The target is a cytochrome c5 family protein from Oceanospirillales.

Target sequence: MIKKLSTGLLLVIACSANATDDYSKELYDIYCTACHAVAASGAPQAFTSEWDDRLDKGITTLVNNAINGIGNMPPMGTCAECSAEDLEDIIRYMAQEQ

Starting nanobody binder, numbered sequentially along the chain: EVQLVESGGGVVQPGRSLRLSCAASGFTFSDSVLHWVRQAPGKGLEWIGNIWPDGNAYYNPSLKSLVTISRDDSTNTLYLQMNSLRAEDTAIYYCARFIASSRSKRKITKSWGKGTLVTVSS

Here is the predicted structure of the unmutated complex.
Amino acid sequence: MIKKLSTGLLLVIACSANATDDYSKELYDIYCTACHAVAASGAPQAFTSEWDDRLDKGITTLVNNAINGIGNMPPMGTCAECSAEDLEDIIRYMAQEQ
Amino acid sequence: EVQLVESGGGVVQPGRSLRLSCAASGFTFSDSVLHWVRQAPGKGLEWIGNIWPDGNAYYNPSLKSLVTISRDDSTNTLYLQMNSLRAEDTAIYYCARFIASSRSKRKITKSWGKGTLVTVSS
């Protein structure tokens, strides 16, 4: 008797991993690109080395700045429903090397 | 059923102003964050701004001087005021509602209107 369990497990694992990466990218695309993908904004640009020195301040500091707003960055990056974990994931996504 | 219906688009001359409306139904409007987004011909989607339940609006910095977002919770209506229109403002304008679920689903539910076309031309 061949178990069907392996097929279901594969689907669950693949969906969960992809959903997490896709979710952070979607939040970035909706809320962040107007500033973090427009060089004239003065914001640290996504996928550039501008994040290296910022990451040295510590991820908790970056997340708190995003929550409260800093300079011209509005509170929560305008994402009222984002959690602190969502904001951390977006910051790490933007800080990736290209 | 969530519905978002934009209106007020049309052909306008450069330098003029235009106010777009978005009539909403099927959800609690007063508790929702609502967005304006546009798509110019041959371009990707461009976020214009949003307005929070508390009435604060946040804008794309490139457009902030040209647009104002407001809401009327008594009529479930979202507004976009656009001033000093230019040819590059020619686009389909959408209102939208995004619900981010960071819990077990980690999914964004997106509701869009059909859009209203604004053409800025002499």

All structures and outcomes here are computed rather than measured, so read every effect on binding as a prediction.

Q: Does S101->P make the binder bind the target better?

A: No, it is predicted to bind worse. S101 in CDR3 only grazes target Y23, and proline makes no lasting contact. Binder S102 loses its packing and backbone hydrogen bond with Y23, and binder W47 leaves target A34. New contacts from binder V33 to target E81, and from binder R103 to target E85 and D86, apparently cannot compensate. Proline may distort the loop here. The starting design remains the parent sequence, which is replaced only when a step improves on it.

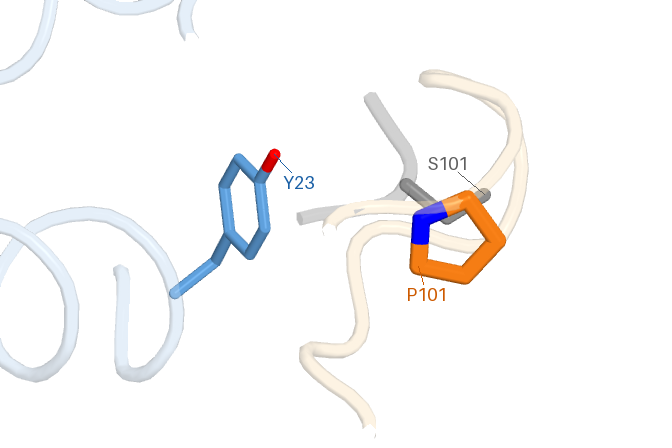
S101->P beside target Y23, with the old side chain gray, the new one orange and the target blue. The close-ups each come from a single predicted structure, whose polar contacts are dashed; the description keeps to bonds found in a majority of the models.

Q: How should R106->L rank against the parent sequence?

A: Below it in predicted binding. R106 in CDR3 rests against target Y23 and forms a salt bridge with target D89. Leucine cannot pair with an acid, a likely cost, though the variant has no reliable modelled position to confirm this.

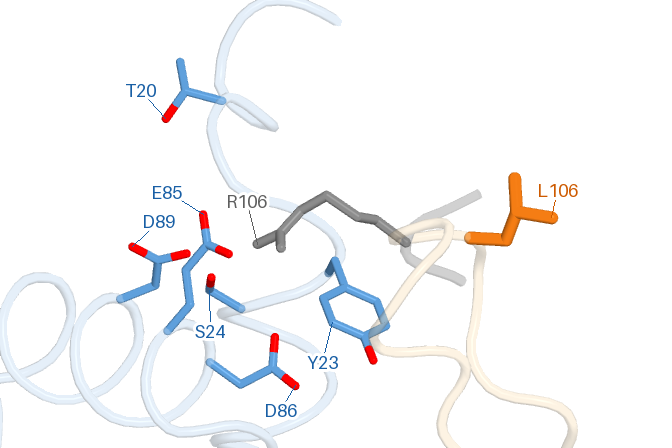
R106->L with target Y23, E85, D86 and D89.

Q: Is it true, as my colleague thinks, that A100->G + S101->T + S102->T + I108->T weakens binding?

A: Yes, predicted binding is far weaker. In the parent's CDR3, A100 meets target E81, S101 and S102 lie by target Y23, and I108 covers target Y23, E26, L27 and I30. The new contacts are uncertain. Glycine may loosen the loop and T108 may be too polar for that helical patch, but neither is tested alone.

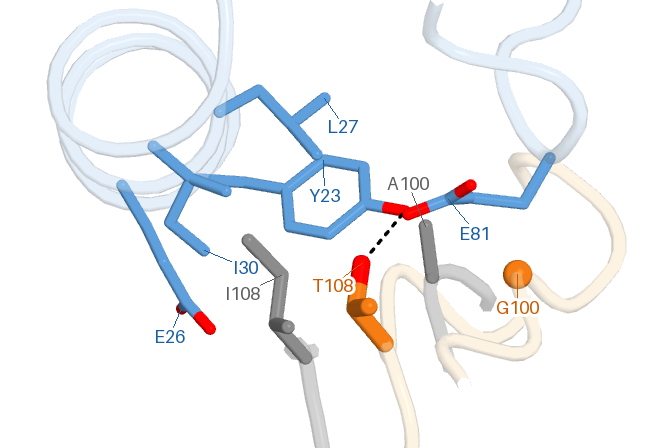
I108->T and A100->G with target Y23, E26, L27, I30 and E81.

Q: Better, worse or tie for F98->W + S101->V + R106->H + K107->W?

A: Far worse, by prediction, and the variant cannot be placed with confidence. Among these CDR3 residues, S101 and K107 only brush target Y23, whereas F98 contacts target I30 and R106 pairs with target D89. Added bulk or a mostly neutral histidine could be responsible.

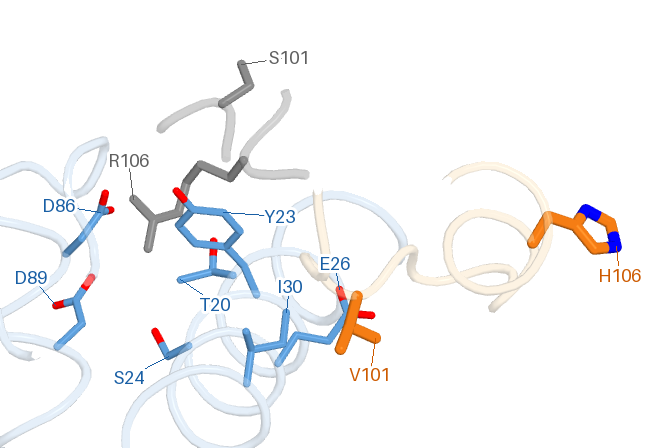
R106->H and S101->V, laid onto the parent's pose, with target Y23, E26, I30, D86 and D89.

Q: Does N50->I improve binding?

A: No, predicted binding falls. N50 in CDR2 hydrogen-bonds to the backbone of T78 in a target loop. No dependable arrangement emerges for the variant, but isoleucine's side chain cannot make that bond, which plausibly explains the loss.

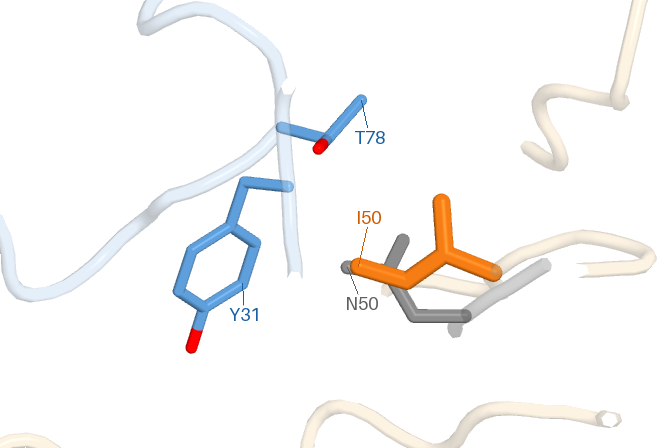
N50->I with target Y31 and T78.

Q: Where does F98->V + S102->I + I108->V + K110->H rank against the parent sequence?

A: Far below it in modelled binding. The original CDR3 residues together engage target Y23, E26, L27 and I30, with binder K110 forming a salt bridge to E26. The two smaller valines may cover this helix poorly, although the new geometry is unresolved and the substitutions' effects cannot be separated.

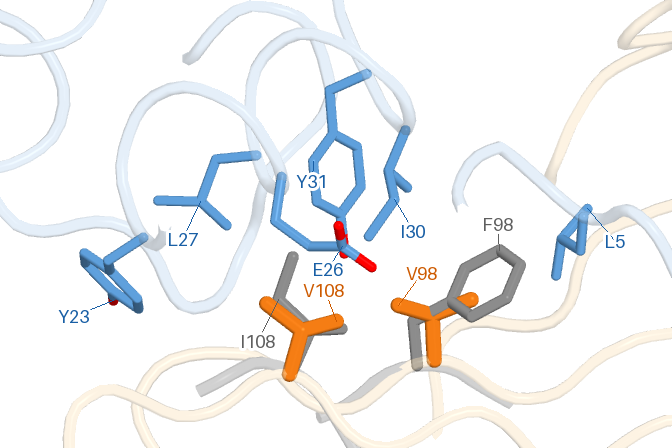
I108->V and F98->V with target Y23, E26, L27, I30 and Y31.

Q: My colleague thinks I108->Y binds more poorly than the parent sequence. Is that so?

A: Yes, it is expected to bind far more poorly. Binder I108 fits against target Y23, E26, L27 and I30, while the tyrosine variant finds no convincing fit. A large ring with a polar tip probably suits this mostly hydrophobic site less well than a branched aliphatic side chain.

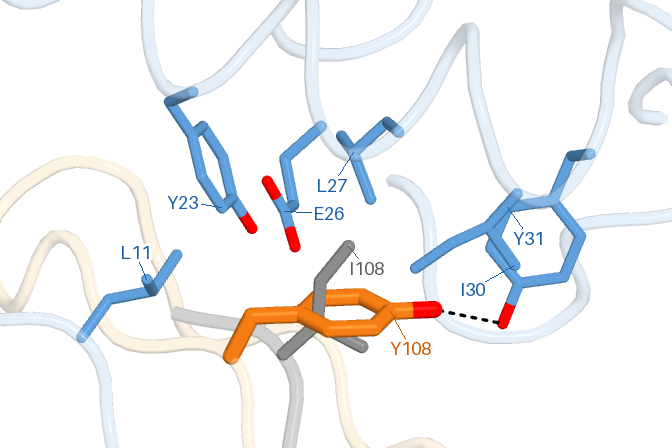
I108->Y with target Y23, E26, L27, I30 and Y31.

Q: Would you tag A100->P better, worse or tie?

A: Better, as predicted. This CDR3 position keeps its contact with target E81 and now also reaches target L27. The proline ring adds nonpolar surface and may steady the loop in a useful shape. A100->P joins the parent sequence.

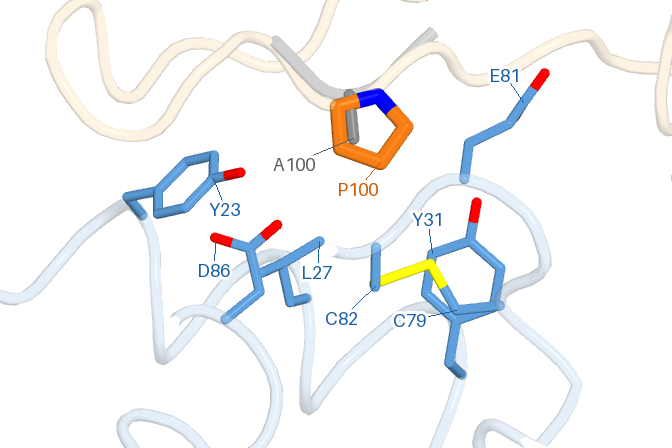
A100->P with target Y23, L27, Y31 and E81.

Q: Does W52->K + R103->Y + R106->T + K107->M strengthen binding?

A: No, computed binding drops sharply. W52 in CDR2 lies against target P75, M76, T78 and A80 and hydrogen-bonds to the T78 backbone. In CDR3, R106 pairs with target D89, while R103 and K107 make little or no contact. Removing the broad ring and the salt bridge together may explain the drop, but the variant's own contacts are unclear.

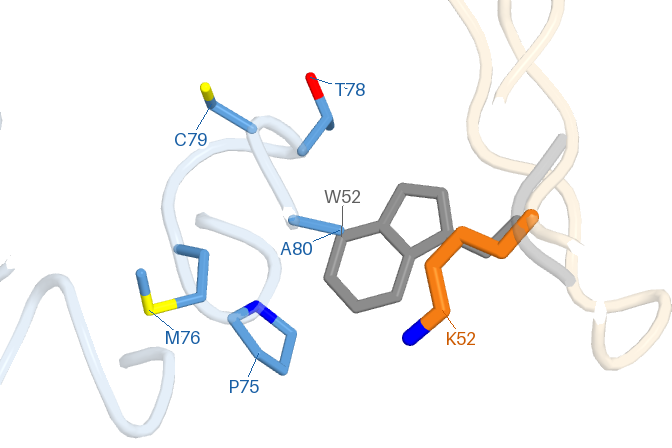
W52->K with target P75, M76, T78, C79 and A80.

Q: How does F98->M + R103->P + R106->K + I108->M rank against the parent sequence?

A: Far below it in the predictions. Much of CDR3 still engages: M98 keeps target I30, P103 gains target E85, K106 forms salt bridges with target E85 and D89, and P100 adds target C82. However, binder M108 loses target Y23 and E26, keeping only L27 and I30. That loss may matter, though the contacts do not fully explain so large a decline.

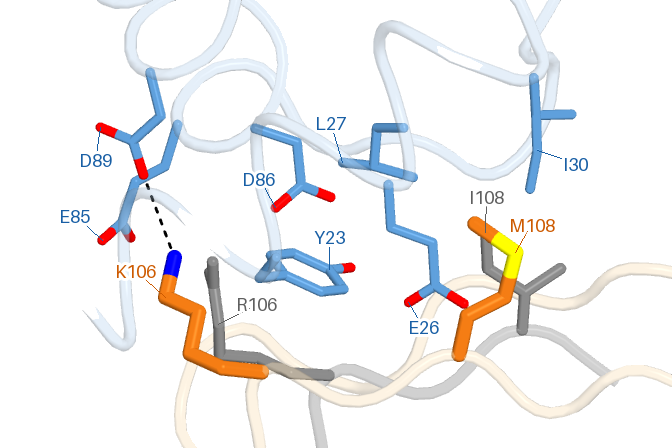
I108->M and R106->K with target Y23, E26, L27, I30, E85 and D89.

Q: Does V33->S reduce binding, as my colleague supposes?

A: No, it is predicted to bind more strongly. V33 in CDR1 scarcely reaches target A80 and E81. Serine hydrogen-bonds with E81, including through a backbone group, so a small polar residue seems a better neighbour for this acid. V33->S is carried forward.

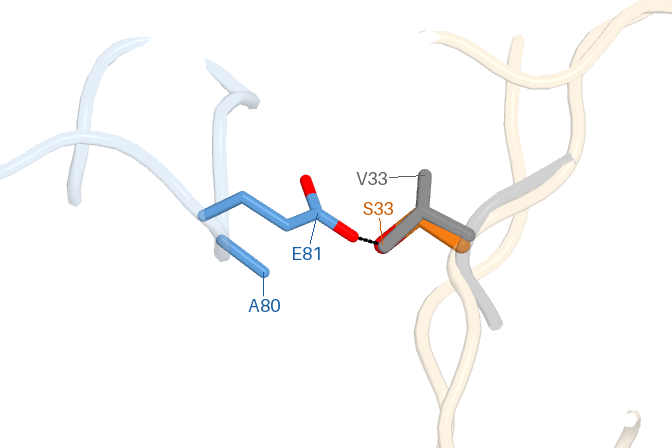
V33->S with target A80 and E81.

Q: Is S101->N better, worse or a tie?

A: A predicted tie. Binder position 101 goes from grazing target Y23 to making a backbone hydrogen bond with it, without a clear benefit. The bond may simply replace one to water. The parent sequence keeps S101.

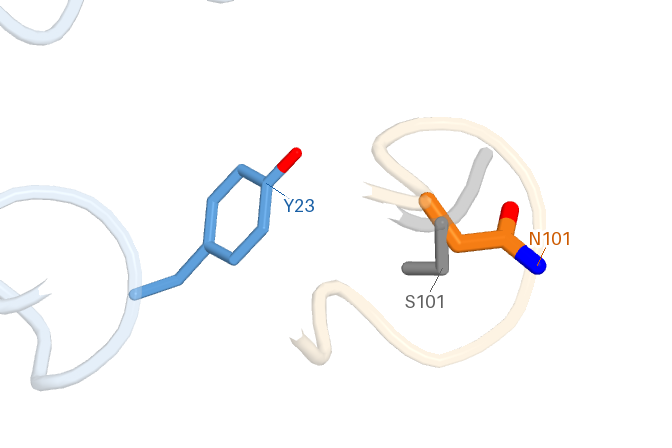
S101->N with target Y23.

Q: Does I99->V + S101->N + K107->T + T109->H make binding stronger?

A: Yes, predicted binding goes up. These CDR3 positions show little change themselves: 99 and 109 still lack lasting contacts, and 101 and 107 still skim target Y23. Nearby, binder P100 now meets Y23 and binder S102 gains a hydrogen bond to target S83, suggesting that the loop settles differently. No single substitution can be credited, and all four enter the parent sequence.

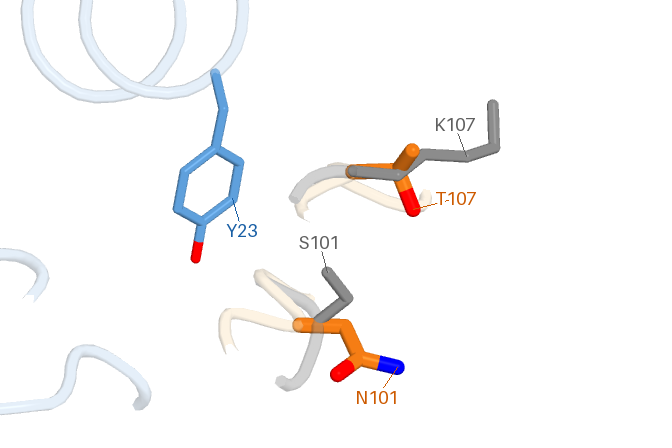
S101->N and K107->T with target Y23.

Q: Where should K110->S stand relative to the parent sequence?

A: About level in predicted binding. K110 in CDR3 forms a salt bridge with target E26, which serine hardly reaches. That charge pair appears to add little here. The substitution is not kept.

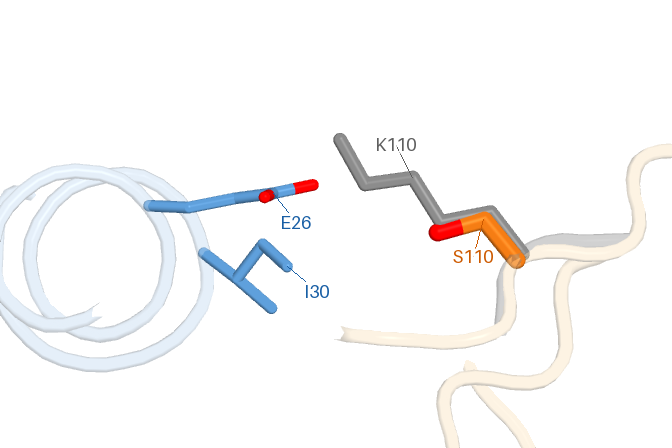
K110->S with target E26 and I30.

Q: My colleague expects N50->S to bind less well than the parent sequence. Do you agree?

A: Yes, modelled binding is far weaker. Serine loses the hydrogen bond to the backbone of target T78, and binder H35 in CDR1 loses contact with target Y31. Since isoleucine also fares poorly, this position seems to need both polarity and sufficient reach.

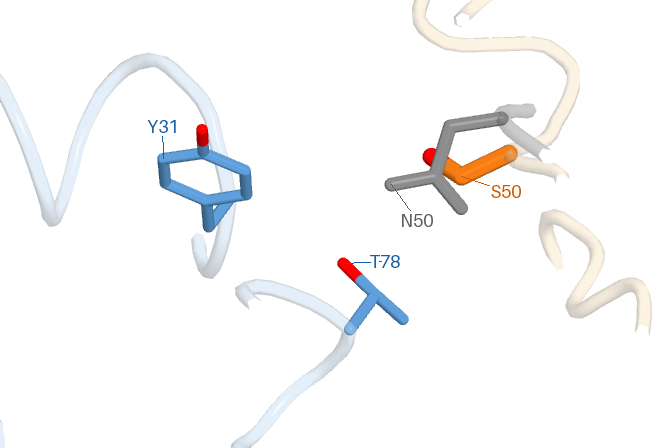
N50->S with target Y31 and T78.

Q: Which label fits S33->T + N50->R + N101->R + R106->L: better, worse or tie?

A: Worse, according to the prediction. Binder T33 keeps a hydrogen bond to target E81 but loses the backbone one. Binder R50 hydrogen-bonds to target T78 and the I30 backbone and leans on target Y31, while binder R101 gains a backbone bond with target Y23. Binder L106 touches target A19, T20 and Y23 but gives up salt bridges to target D21 and D89. Binder W47, N60 and P100 also lose target T78, A34 and Y23, respectively. The losses apparently outweigh the gains, though this step isolates no single cause.

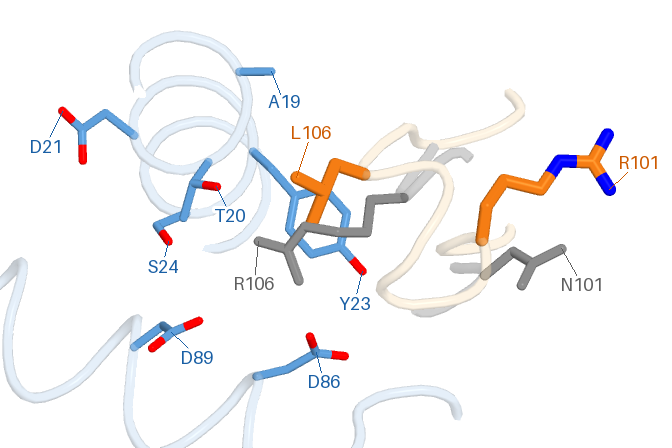
R106->L and N101->R with target A19, T20, D21, Y23 and D89.

Q: Which design is best overall?

A: The one carrying V33->S + I99->V + A100->P + S101->N + K107->T + T109->H. It is predicted to bind far better than the start, with moderate confidence in its modelled interface.

Final sequence: EVQLVESGGGVVQPGRSLRLSCAASGFTFSDSSLHWVRQAPGKGLEWIGNIWPDGNAYYNPSLKSLVTISRDDSTNTLYLQMNSLRAEDTAIYYCARFVPNSRSKRTIHKSWGKGTLVTVSS

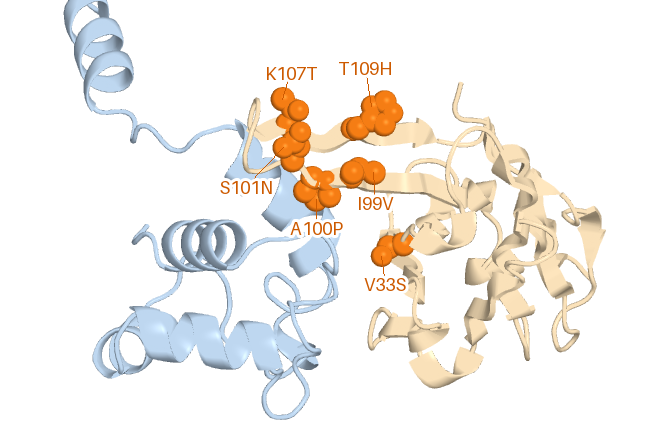
The whole final complex, with the target pale blue, the binder pale orange and side chains that differ from the start as orange spheres.

Q: What does this target want from a binder?

A: Against the helical face formed by target Y23, L27 and I30, the predictions favor closely fitting hydrophobic residues: binder F98, P100 and I108. Beside them, they favor keeping small, polar S102 for target Y23 and S83, and positively charged R106 for target D21 and D89. Along the target loop from P74 to E81, they favor hydrogen bonding from binder S33 and N50, alongside the aromatic surfaces of binder W52 and Y58. The support for F98, S102 and W52 comes only from contacts and combined substitutions, and Y58 is never varied.

In the binder, the predictions argue against proline at 101, leucine at 106, tyrosine at 108, isoleucine or serine at 50, and replacing several well-engaged residues at once. They leave more freedom at K110 and at the lightly engaged CDR3 positions 99, 107 and 109.